Researcher: The target is a DUF1980 domain-containing protein from Tuwongella immobilis: MLGRALGDQNQTLESGGAVVKKEGQILRFNELASAALQRKSREYFQGQTAKLRGMFWPLDGDKEFTLFRLKMTCCAADSIPLKVRIISPEPLSFRTRDWVEIEGTIEFRKVAGKEEWIPVIQLESADKVKSTSPDNNEYEI

The starting antibody Fv, numbered sequentially along each chain, is: VH: QVQLQQSGAELMKPGASVKISCKSTGYTFTNYLFEWIKQRPGHGLEWIGEIFPALGLTNYNEKFKGKATFTADTSSNTAYMQLSSLTFEDSAVYYCAREDFSRSSRAYDYWGQGTSVTVSS VL: DIVMTQSPSSLSASLGGRVTITCKASQDVENNVGWYQHRPGKGPRLLIHYANKLAPGIPSRFSGGGSGRDYSFNISNLEPEDIATYYCLQVYDTPTFGGGTKLEIK

Modelled complex:
Amino acid sequence: MLGRALGDQNQTLESGGAVVKKEGQILRFNELASAALQRKSREYFQGQTAKLRGMFWPLDGDKEFTLFRLKMTCCAADSIPLKVRIISPEPLSFRTRDWVEIEGTIEFRKVAGKEEWIPVIQLESADKVKSTSPDNNEYEI
Amino acid sequence: QVQLQQSGAELMKPGASVKISCKSTGYTFTNYLFEWIKQRPGHGLEWIGEIFPALGLTNYNEKFKGKATFTADTSSNTAYMQLSSLTFEDSAVYYCAREDFSRSSRAYDYWGQGTSVTVSS
Amino acid sequence: DIVMTQSPSSLSASLGGRVTITCKASQDVENNVGWYQHRPGKGPRLLIHYANKLAPGIPSRFSGGGSGRDYSFNISNLEPEDIATYYCLQVYDTPTFGGGTKLEIK
Repeated sequence: MLGRALGDQNQTLESGGAVVKKEGQILRFNELASAALQRKSREYFQGQTAKLRGMFWPLDGDKEFTLFRLKMTCCAADSIPLKVRIISPEPLSFRTRDWVEIEGTIEFRKVAGKEEWIPVIQLESADKVKSTSPDNNEYEI
Repeated sequence: QVQLQQSGAELMKPGASVKISCKSTGYTFTNYLFEWIKQRPGHGLEWIGEIFPALGLTNYNEKFKGKATFTADTSSNTAYMQLSSLTFEDSAVYYCAREDFSRSSRAYDYWGQGTSVTVSS
Repeated sequence: DIVMTQSPSSLSASLGGRVTITCKASQDVENNVGWYQHRPGKGPRLLIHYANKLAPGIPSRFSGGGSGRDYSFNISNLEPEDIATYYCLQVYDTPTFGGGTKLEIK
């Protein structure tokens, strides 16, 4: 639903429960944002894999970051920024705006004090974040 | 045509807080990053941090964490910086600048005129 | 933080002349260097980005170069409007400015 995010980068999230891995893979930011909107979608996608490319934006501490990129719209030259929160079990040392590729498990967590759910990608290890380049794909189509 | 207009000079007492505005015209506010830079007399330029209004993302120079706070109001195309617990060392000219996020290289292509903050007892 | 050591801190040159300003980074910054002109009472102006790329609308008498840790900035055919302070800026990591170079024209 919301391919564009204007949310607070430092939102406190409630703890997630245990997540059982399952088959399926998401390659687009918009699919994650849409999946978070309804309980049935969250239950369906939780535990599946996300494999995404975008830019690194560090959060407070060294184990969480925002992955983001731009989406080209068909009706204007304007681009829509997209984001998802990434959680690593180990510290990360990428620079702001480094292009990275991530692979991790889809979870949905509730924003503390709100009736709002957001997608979170839980990495198994820090080596699931790899340097990459935008090539000709700076935008999600 | 592209213009960043900053709020006027501020005379402040130690311990107070001040909020500086940077209003943009001539482009889509949310598609750019806004940078904040401090210039003390005799000390050159120092990067305070940045905000990406479209995503609500902020990135602070470690030296200014707890001192500076960035916000943005997309409906008025205005970025803000608040400085808290002012001391004499906060006396400076403060600039906002724009970075076109979509370019392949980082550059601050437009700057505001500067806002002078003077802290004295 | 990456230190940008800018030289000289001031210089004086004649109209029509040529000047060179340098910045040395404390580590490789992969050409992530810009050059800015700051006239008193105005906001800074971008001249050069990515070490050697001329910003839109900037005359070609301004140029930049270098790589790795060593970067240079040149102004040829000096004009009275070039009286300003010039700064290098690295944006490889936490942005840091050089100390500035005050240019006077006699």

How does it sit?

Modeller: All structures and binding effects here are predictions, not experimental findings. VH Phe52, Leu55, Leu57 and Phe101 cover a largely hydrophobic target patch around Trp57, Phe68, Leu70 and Pro81. VH Glu35, Glu50 and Glu99 form salt bridges with target Arg97, while VL Tyr92 and Asp93 meet target Arg95.

Researcher: VH Ser102 grazes target Glu138, and VH Ser104 has no steady contact. How does a variant with threonine in place of Ser102 and lysine in place of Ser104 stack up against the start?

Modeller: Ahead on predicted binding, so both changes stay. VH Thr102 rests against target Met72, and VH Asn31 gains a hydrogen bond to target Ser79. Threonine's extra methyl may help, though its effect cannot be separated from the lysine's.

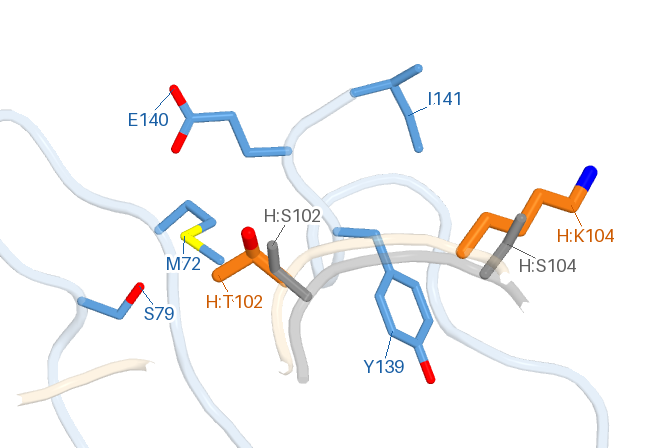
VH Ser102 to threonine and Ser104 to lysine near target Met72 and Tyr139, with old side chains gray, new ones orange and target residues blue. In every panel, a dashed line is a polar contact in that particular model; the description keeps to bonds found in a majority of the models.

Researcher: VH Asn31 now bonds to target Ser79, and VH Phe52 touches target Phe68 and Leu70. Is histidine in place of Asn31, with aspartate in place of Phe52, beneficial?

Modeller: No, it is predicted to be highly detrimental. No reliable pose emerges. A charge facing that hydrophobic patch is a plausible cause, but either change could contribute.

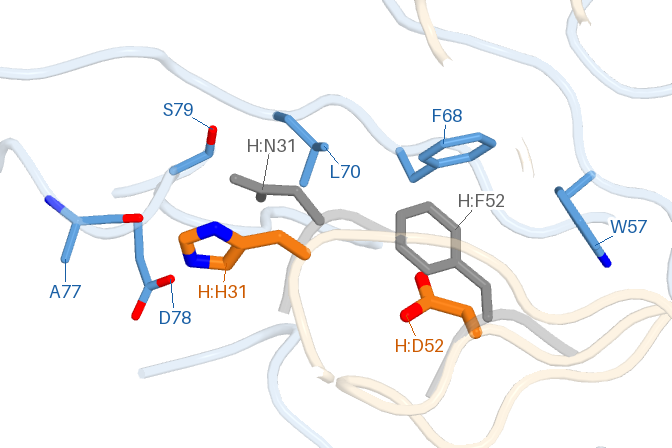
VH His31 and Asp52 overlaid on the earlier pose, near target Phe68, Leu70 and Ser79.

Researcher: Would I regret ordering valine in place of VH Thr30, which skims target Asp78 and Ser79, with leucine in place of VH Ile51, which has no steady contact?

Modeller: Not really; modelled binding is about unchanged, and neither is kept. VH Val30 reaches target Pro81, apparently to little effect.

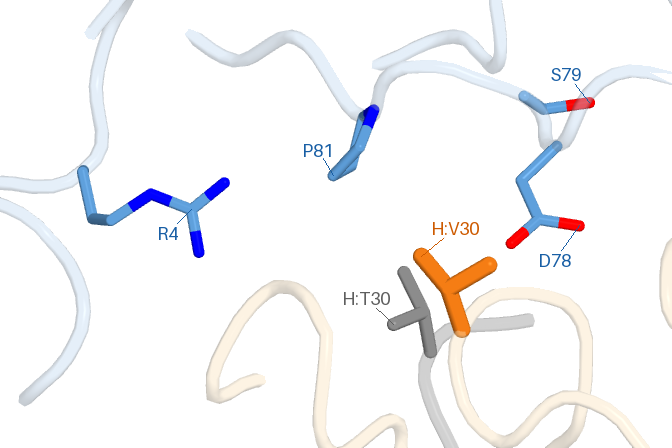
Valine in place of VH Thr30, with target Asp78, Ser79 and Pro81.

Researcher: VH Phe101 contacts target Met55, Phe68, Leu70 and Arg97, while VH Arg103 has no regular partner. Does serine in place of Phe101, with tyrosine in place of Arg103, reduce binding?

Modeller: Yes, sharply, in the prediction. The pose shifts, VH Ser101 retains only target Leu70, and VH Tyr103 finds no steady partner. Lost packing might contribute, but the paired changes leave the cause open.

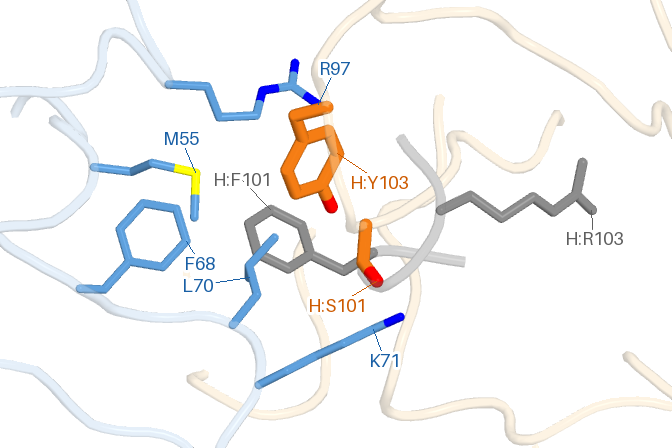
The changes to VH Ser101 and Tyr103, with target Met55, Phe68, Leu70 and Arg97.

Researcher: VH Thr30 skims target Asp78 and Ser79, and VH Gly56 brushes the target around Asp8. How does tyrosine in place of Thr30, with asparagine in place of Gly56, compare with the best design so far?

Modeller: Roughly level on computed binding, so neither stays. In a shifted pose, VH Asn56 hydrogen-bonds to target Asp8 while VH Asn31 loses its bond to target Ser79, possibly an even trade.

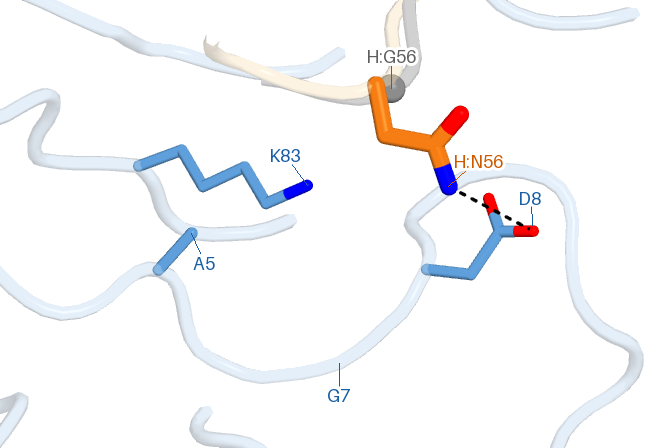
Asparagine in place of VH Gly56, with target Gly7, Asp8 and Lys83.

Researcher: VH Ala54 lightly touches target Pro81, and VH Phe101 lies on the hydrophobic patch. Can methionine in place of Ala54, with tryptophan in place of Phe101, be regarded as beneficial?

Modeller: No, the pair is predicted to be inconsequential and is dropped. Both reach target Pro81, but the pose moves and other contacts go, including VH Phe52 with target Leu70. The bulk seems merely to redistribute packing.

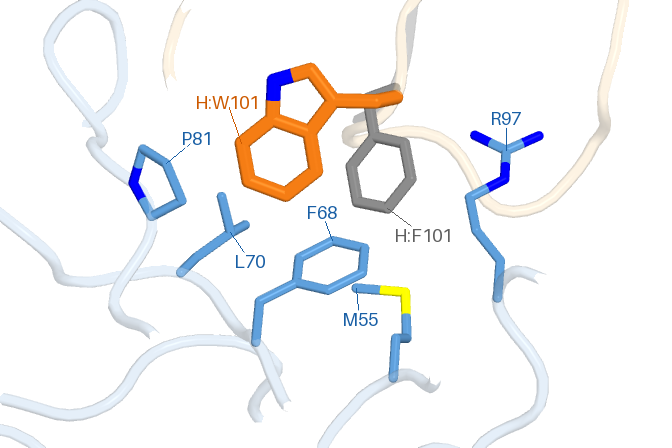
Tryptophan in place of VH Phe101, with target Met55, Phe68, Leu70 and Pro81.

Researcher: VH Leu57 touches target Trp57, Thr66 and Phe68, and VL Tyr92 holds target Arg95 through packing and hydrogen bonds. Would I regret methionine in place of Leu57 with valine in place of Tyr92?

Modeller: Probably; predicted binding gets worse. VH Met57 keeps those contacts and adds target Gln9, but VL Val92 hardly reaches target Arg95. That makes the short valine the likelier cause, though it is not isolated.

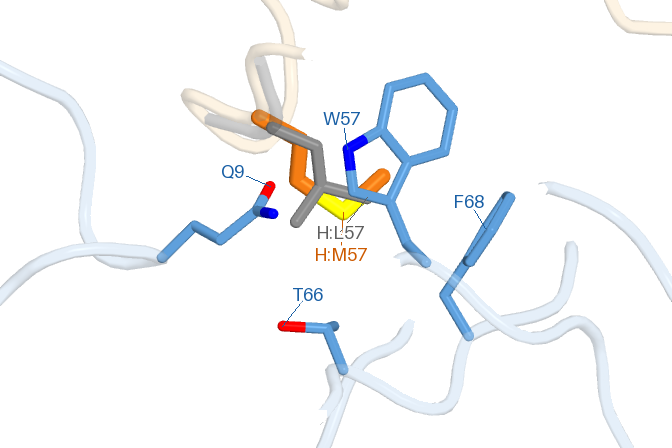
Methionine in place of VH Leu57, with target Gln9, Trp57, Thr66 and Phe68.

Researcher: Does arginine in place of VH Phe52, the ring against target Phe68 and Leu70, reduce binding by itself?

Modeller: Yes, the predicted loss is large, with no dependable pose. Both charges have now fared badly here, suggesting a need for a nonpolar side chain.

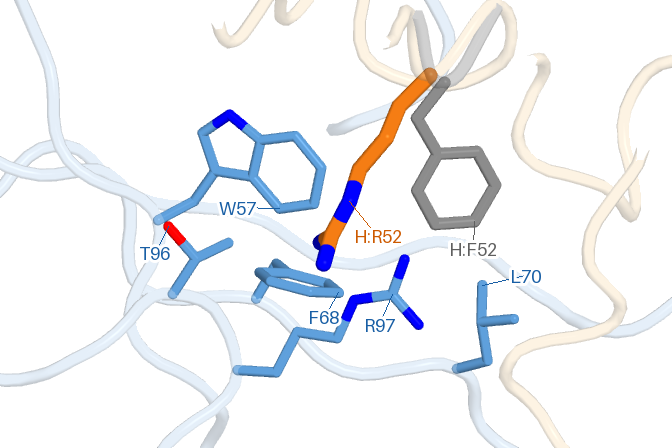
Arginine in place of VH Phe52, overlaid on the earlier pose near target Trp57, Phe68 and Leu70.

Researcher: VH Leu33 leans on target Trp57. How does glutamate in place of Leu33 stack up?

Modeller: Behind the best design so far on modelled binding. VH Glu33 keeps that contact and forms a salt bridge with target Arg97, but the pose shifts and VH Asn31, Phe52 and Phe101 lose contacts. Another acid may crowd an already acidic site.

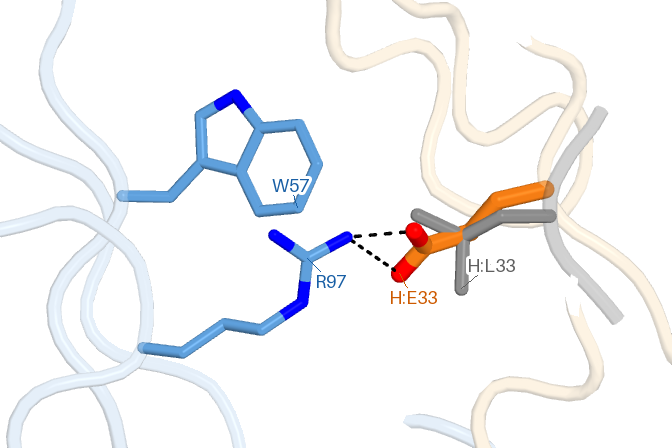
Glutamate in place of VH Leu33, with target Trp57 and Arg97.

Researcher: VH Phe29 makes no lasting target contact. Is histidine in place of Phe29 beneficial?

Modeller: Yes, it is predicted to help binding, and it is carried forward. VH His29 just brushes target Ala77 in a shifted pose, while VH Asn31 loses its bond to target Ser79 and VH Phe52 leaves target Leu70. These contacts do not explain the gain.

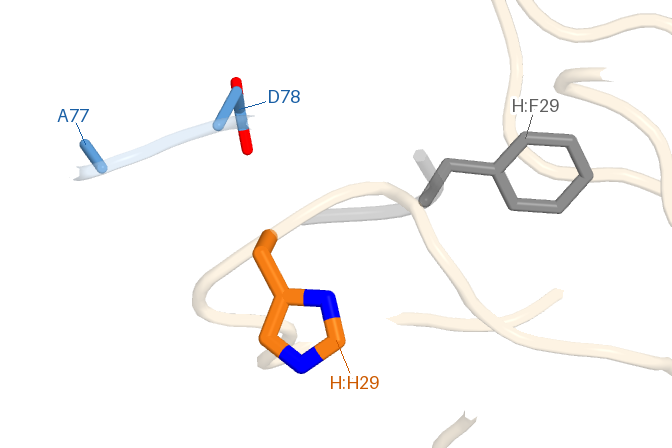
Histidine in place of VH Phe29 near target Ala77 and Asp78, with the old binder overlaid on the new pose.

Researcher: VH Leu57 still covers target Trp57, Thr66 and Phe68, and VL Asp93 touches target Arg95. Would I regret isoleucine in place of Leu57 with proline in place of Asp93?

Modeller: Probably; computed binding gets far worse. VH Ile57 trades target Thr66 and Phe68 for Gln9. VL Pro93 still touches target Arg95, but VL Tyr92 loses its backbone bond there. Either isoleucine's branching or proline's rigidity could be responsible.

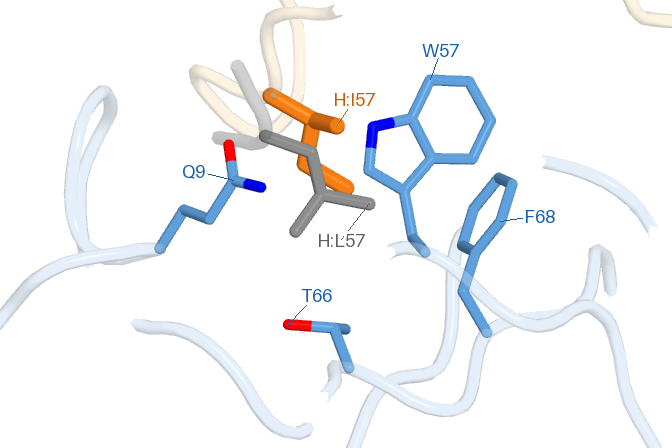
Isoleucine in place of VH Leu57, with target Gln9, Trp57, Thr66 and Phe68.

Researcher: VH Leu55 nestles among target Phe68, Pro81 and Lys83, and VH Arg106 lies against the like-charged target Arg97. Does arginine in place of Leu55, with methionine in place of Arg106, reduce binding?

Modeller: Yes, a steep drop is predicted, with no trustworthy pose. Positive charge beside target Lys83 and the hydrophobic patch may be at fault, though the methionine cannot be cleared.

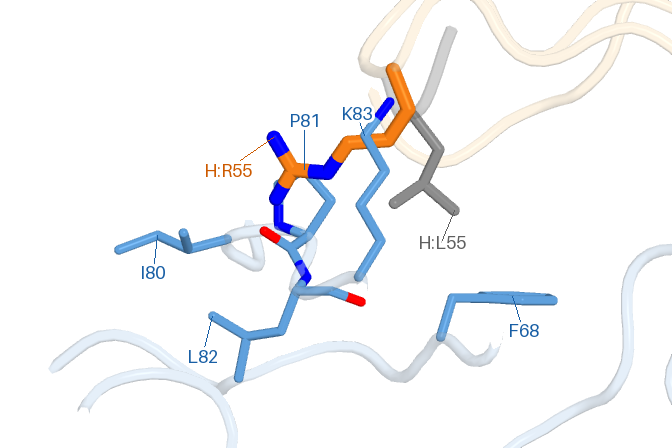
Arginine in place of VH Leu55, overlaid on the earlier pose near target Phe68, Pro81 and Lys83.

Researcher: How does glycine in place of VH Phe101 compare, given the ring's contacts with target Met55, Phe68, Leu70 and Arg97?

Modeller: Roughly level on predicted binding, and it is not kept. Glycine scarcely touches the target, but a shift brings VH Phe52 onto target Phe68 and Leu70, perhaps compensating. Losing this ring therefore seems insufficient to explain the earlier serine and tyrosine result.

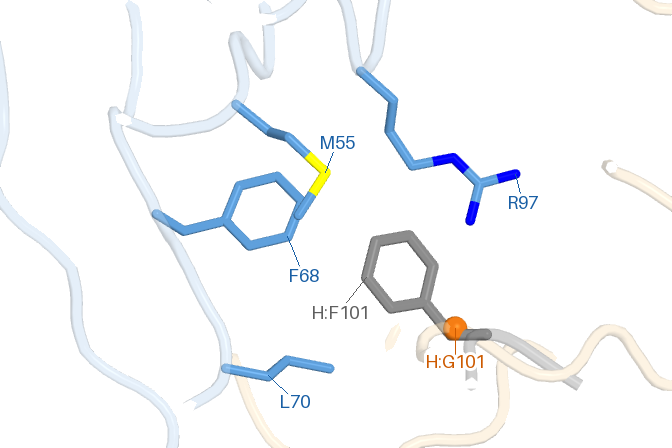
Glycine in place of VH Phe101, with target Met55, Phe68, Leu70 and Arg97.

Researcher: VL Tyr92 lies against target Arg95, bonding through both backbone and side chain. Is phenylalanine in place of Tyr92 beneficial?

Modeller: No, it is inconsequential for modelled binding, so tyrosine stays. Packing and the backbone bond survive a shift in pose, suggesting that the hydroxyl is dispensable.

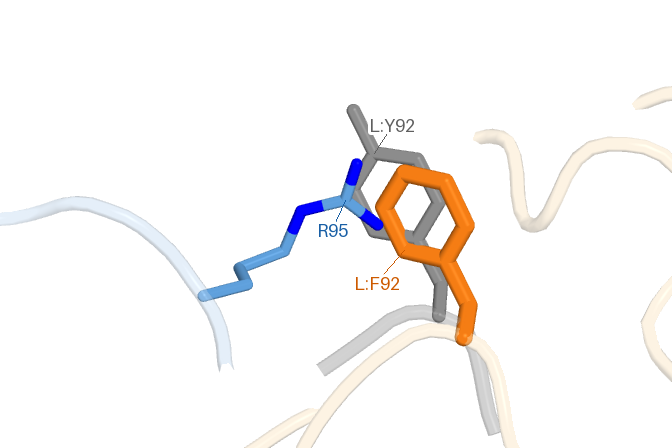
Phenylalanine in place of VL Tyr92, with target Arg95.

Researcher: Would I regret glutamine in place of VH Ile51, which lacks a steady contact, with glutamate in place of VH Arg106, beside target Arg97?

Modeller: Not really; expected binding holds, and neither is retained. VH Glu106 touches target Arg97 without forming a salt bridge, which may be why reversing the charge brings no evident gain.

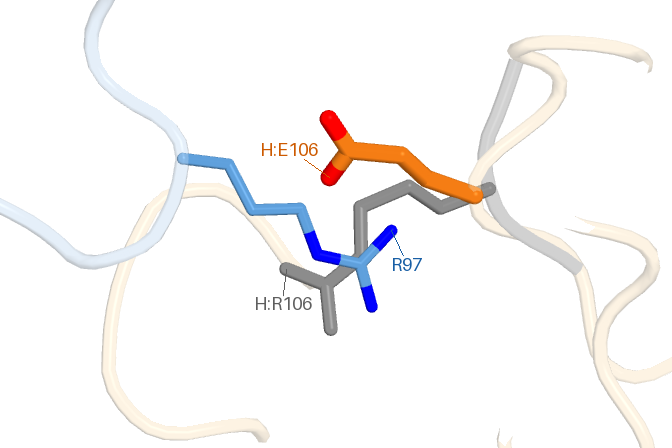
Glutamate in place of VH Arg106, with target Arg97.

Researcher: VH Asn31 now touches target Leu70, and VH Phe101 spans the patch and target Arg97. Does serine in place of Asn31, with leucine in place of Phe101, reduce binding?

Modeller: No, predicted binding increases, and both stay. In a shifted pose, VH Ser31 keeps target Leu70 and hydrogen-bonds to target Ser79, VH Leu101 keeps only target Arg97, and VH His29 settles onto target Ala76 and Ala77. The smaller side chains may together seat the first VH loop better.

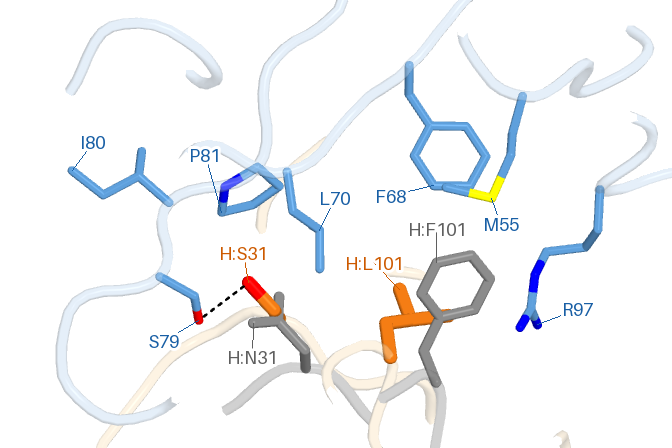
The changes to VH Ser31 and Leu101, with target Phe68, Leu70, Ser79 and Arg97.

Researcher: Which design is best overall?

Modeller: The one from that step, carrying VH His29, Ser31, Leu101, Thr102 and Lys104. It has a confidently modelled interface and is predicted to bind far better than the start: VH: QVQLQQSGAELMKPGASVKISCKSTGYTHTSYLFEWIKQRPGHGLEWIGEIFPALGLTNYNEKFKGKATFTADTSSNTAYMQLSSLTFEDSAVYYCAREDLTRKSRAYDYWGQGTSVTVSS VL: DIVMTQSPSSLSASLGGRVTITCKASQDVENNVGWYQHRPGKGPRLLIHYANKLAPGIPSRFSGGGSGRDYSFNISNLEPEDIATYYCLQVYDTPTFGGGTKLEIK

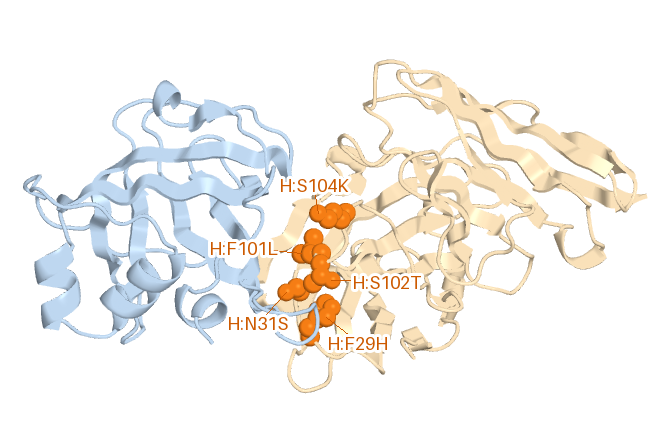
The final complex, with the target pale blue, the binder pale orange and changed side chains as orange spheres.

Researcher: What does this target want from a binder?

Modeller: The predictions favor a nonpolar core of VH Leu33, Phe52, Leu55 and Leu57 over target Trp57, Phe68 and Pro81. Beside it, they favor an acid, VH Glu99, at target Arg97 and probably an aromatic ring at VL 92 against target Arg95.

Around the rim, the favored design places VH His29 on target Ala76 and Ala77, a small hydrogen-bonding VH Ser31 at target Ser79, VH Thr102 on target Met72, and VH Lys104 in a salt bridge with target Glu138. Only the histidine's benefit is isolated. VH 101 tolerates a range of sizes.

The predictions argue against charge at VH 52 and glutamate at VH 33. Less certainly, since these come in pairs, they also disfavor arginine at VH 55, isoleucine at VH 57, tyrosine at VH 103, valine at VL 92 and proline at VL 93.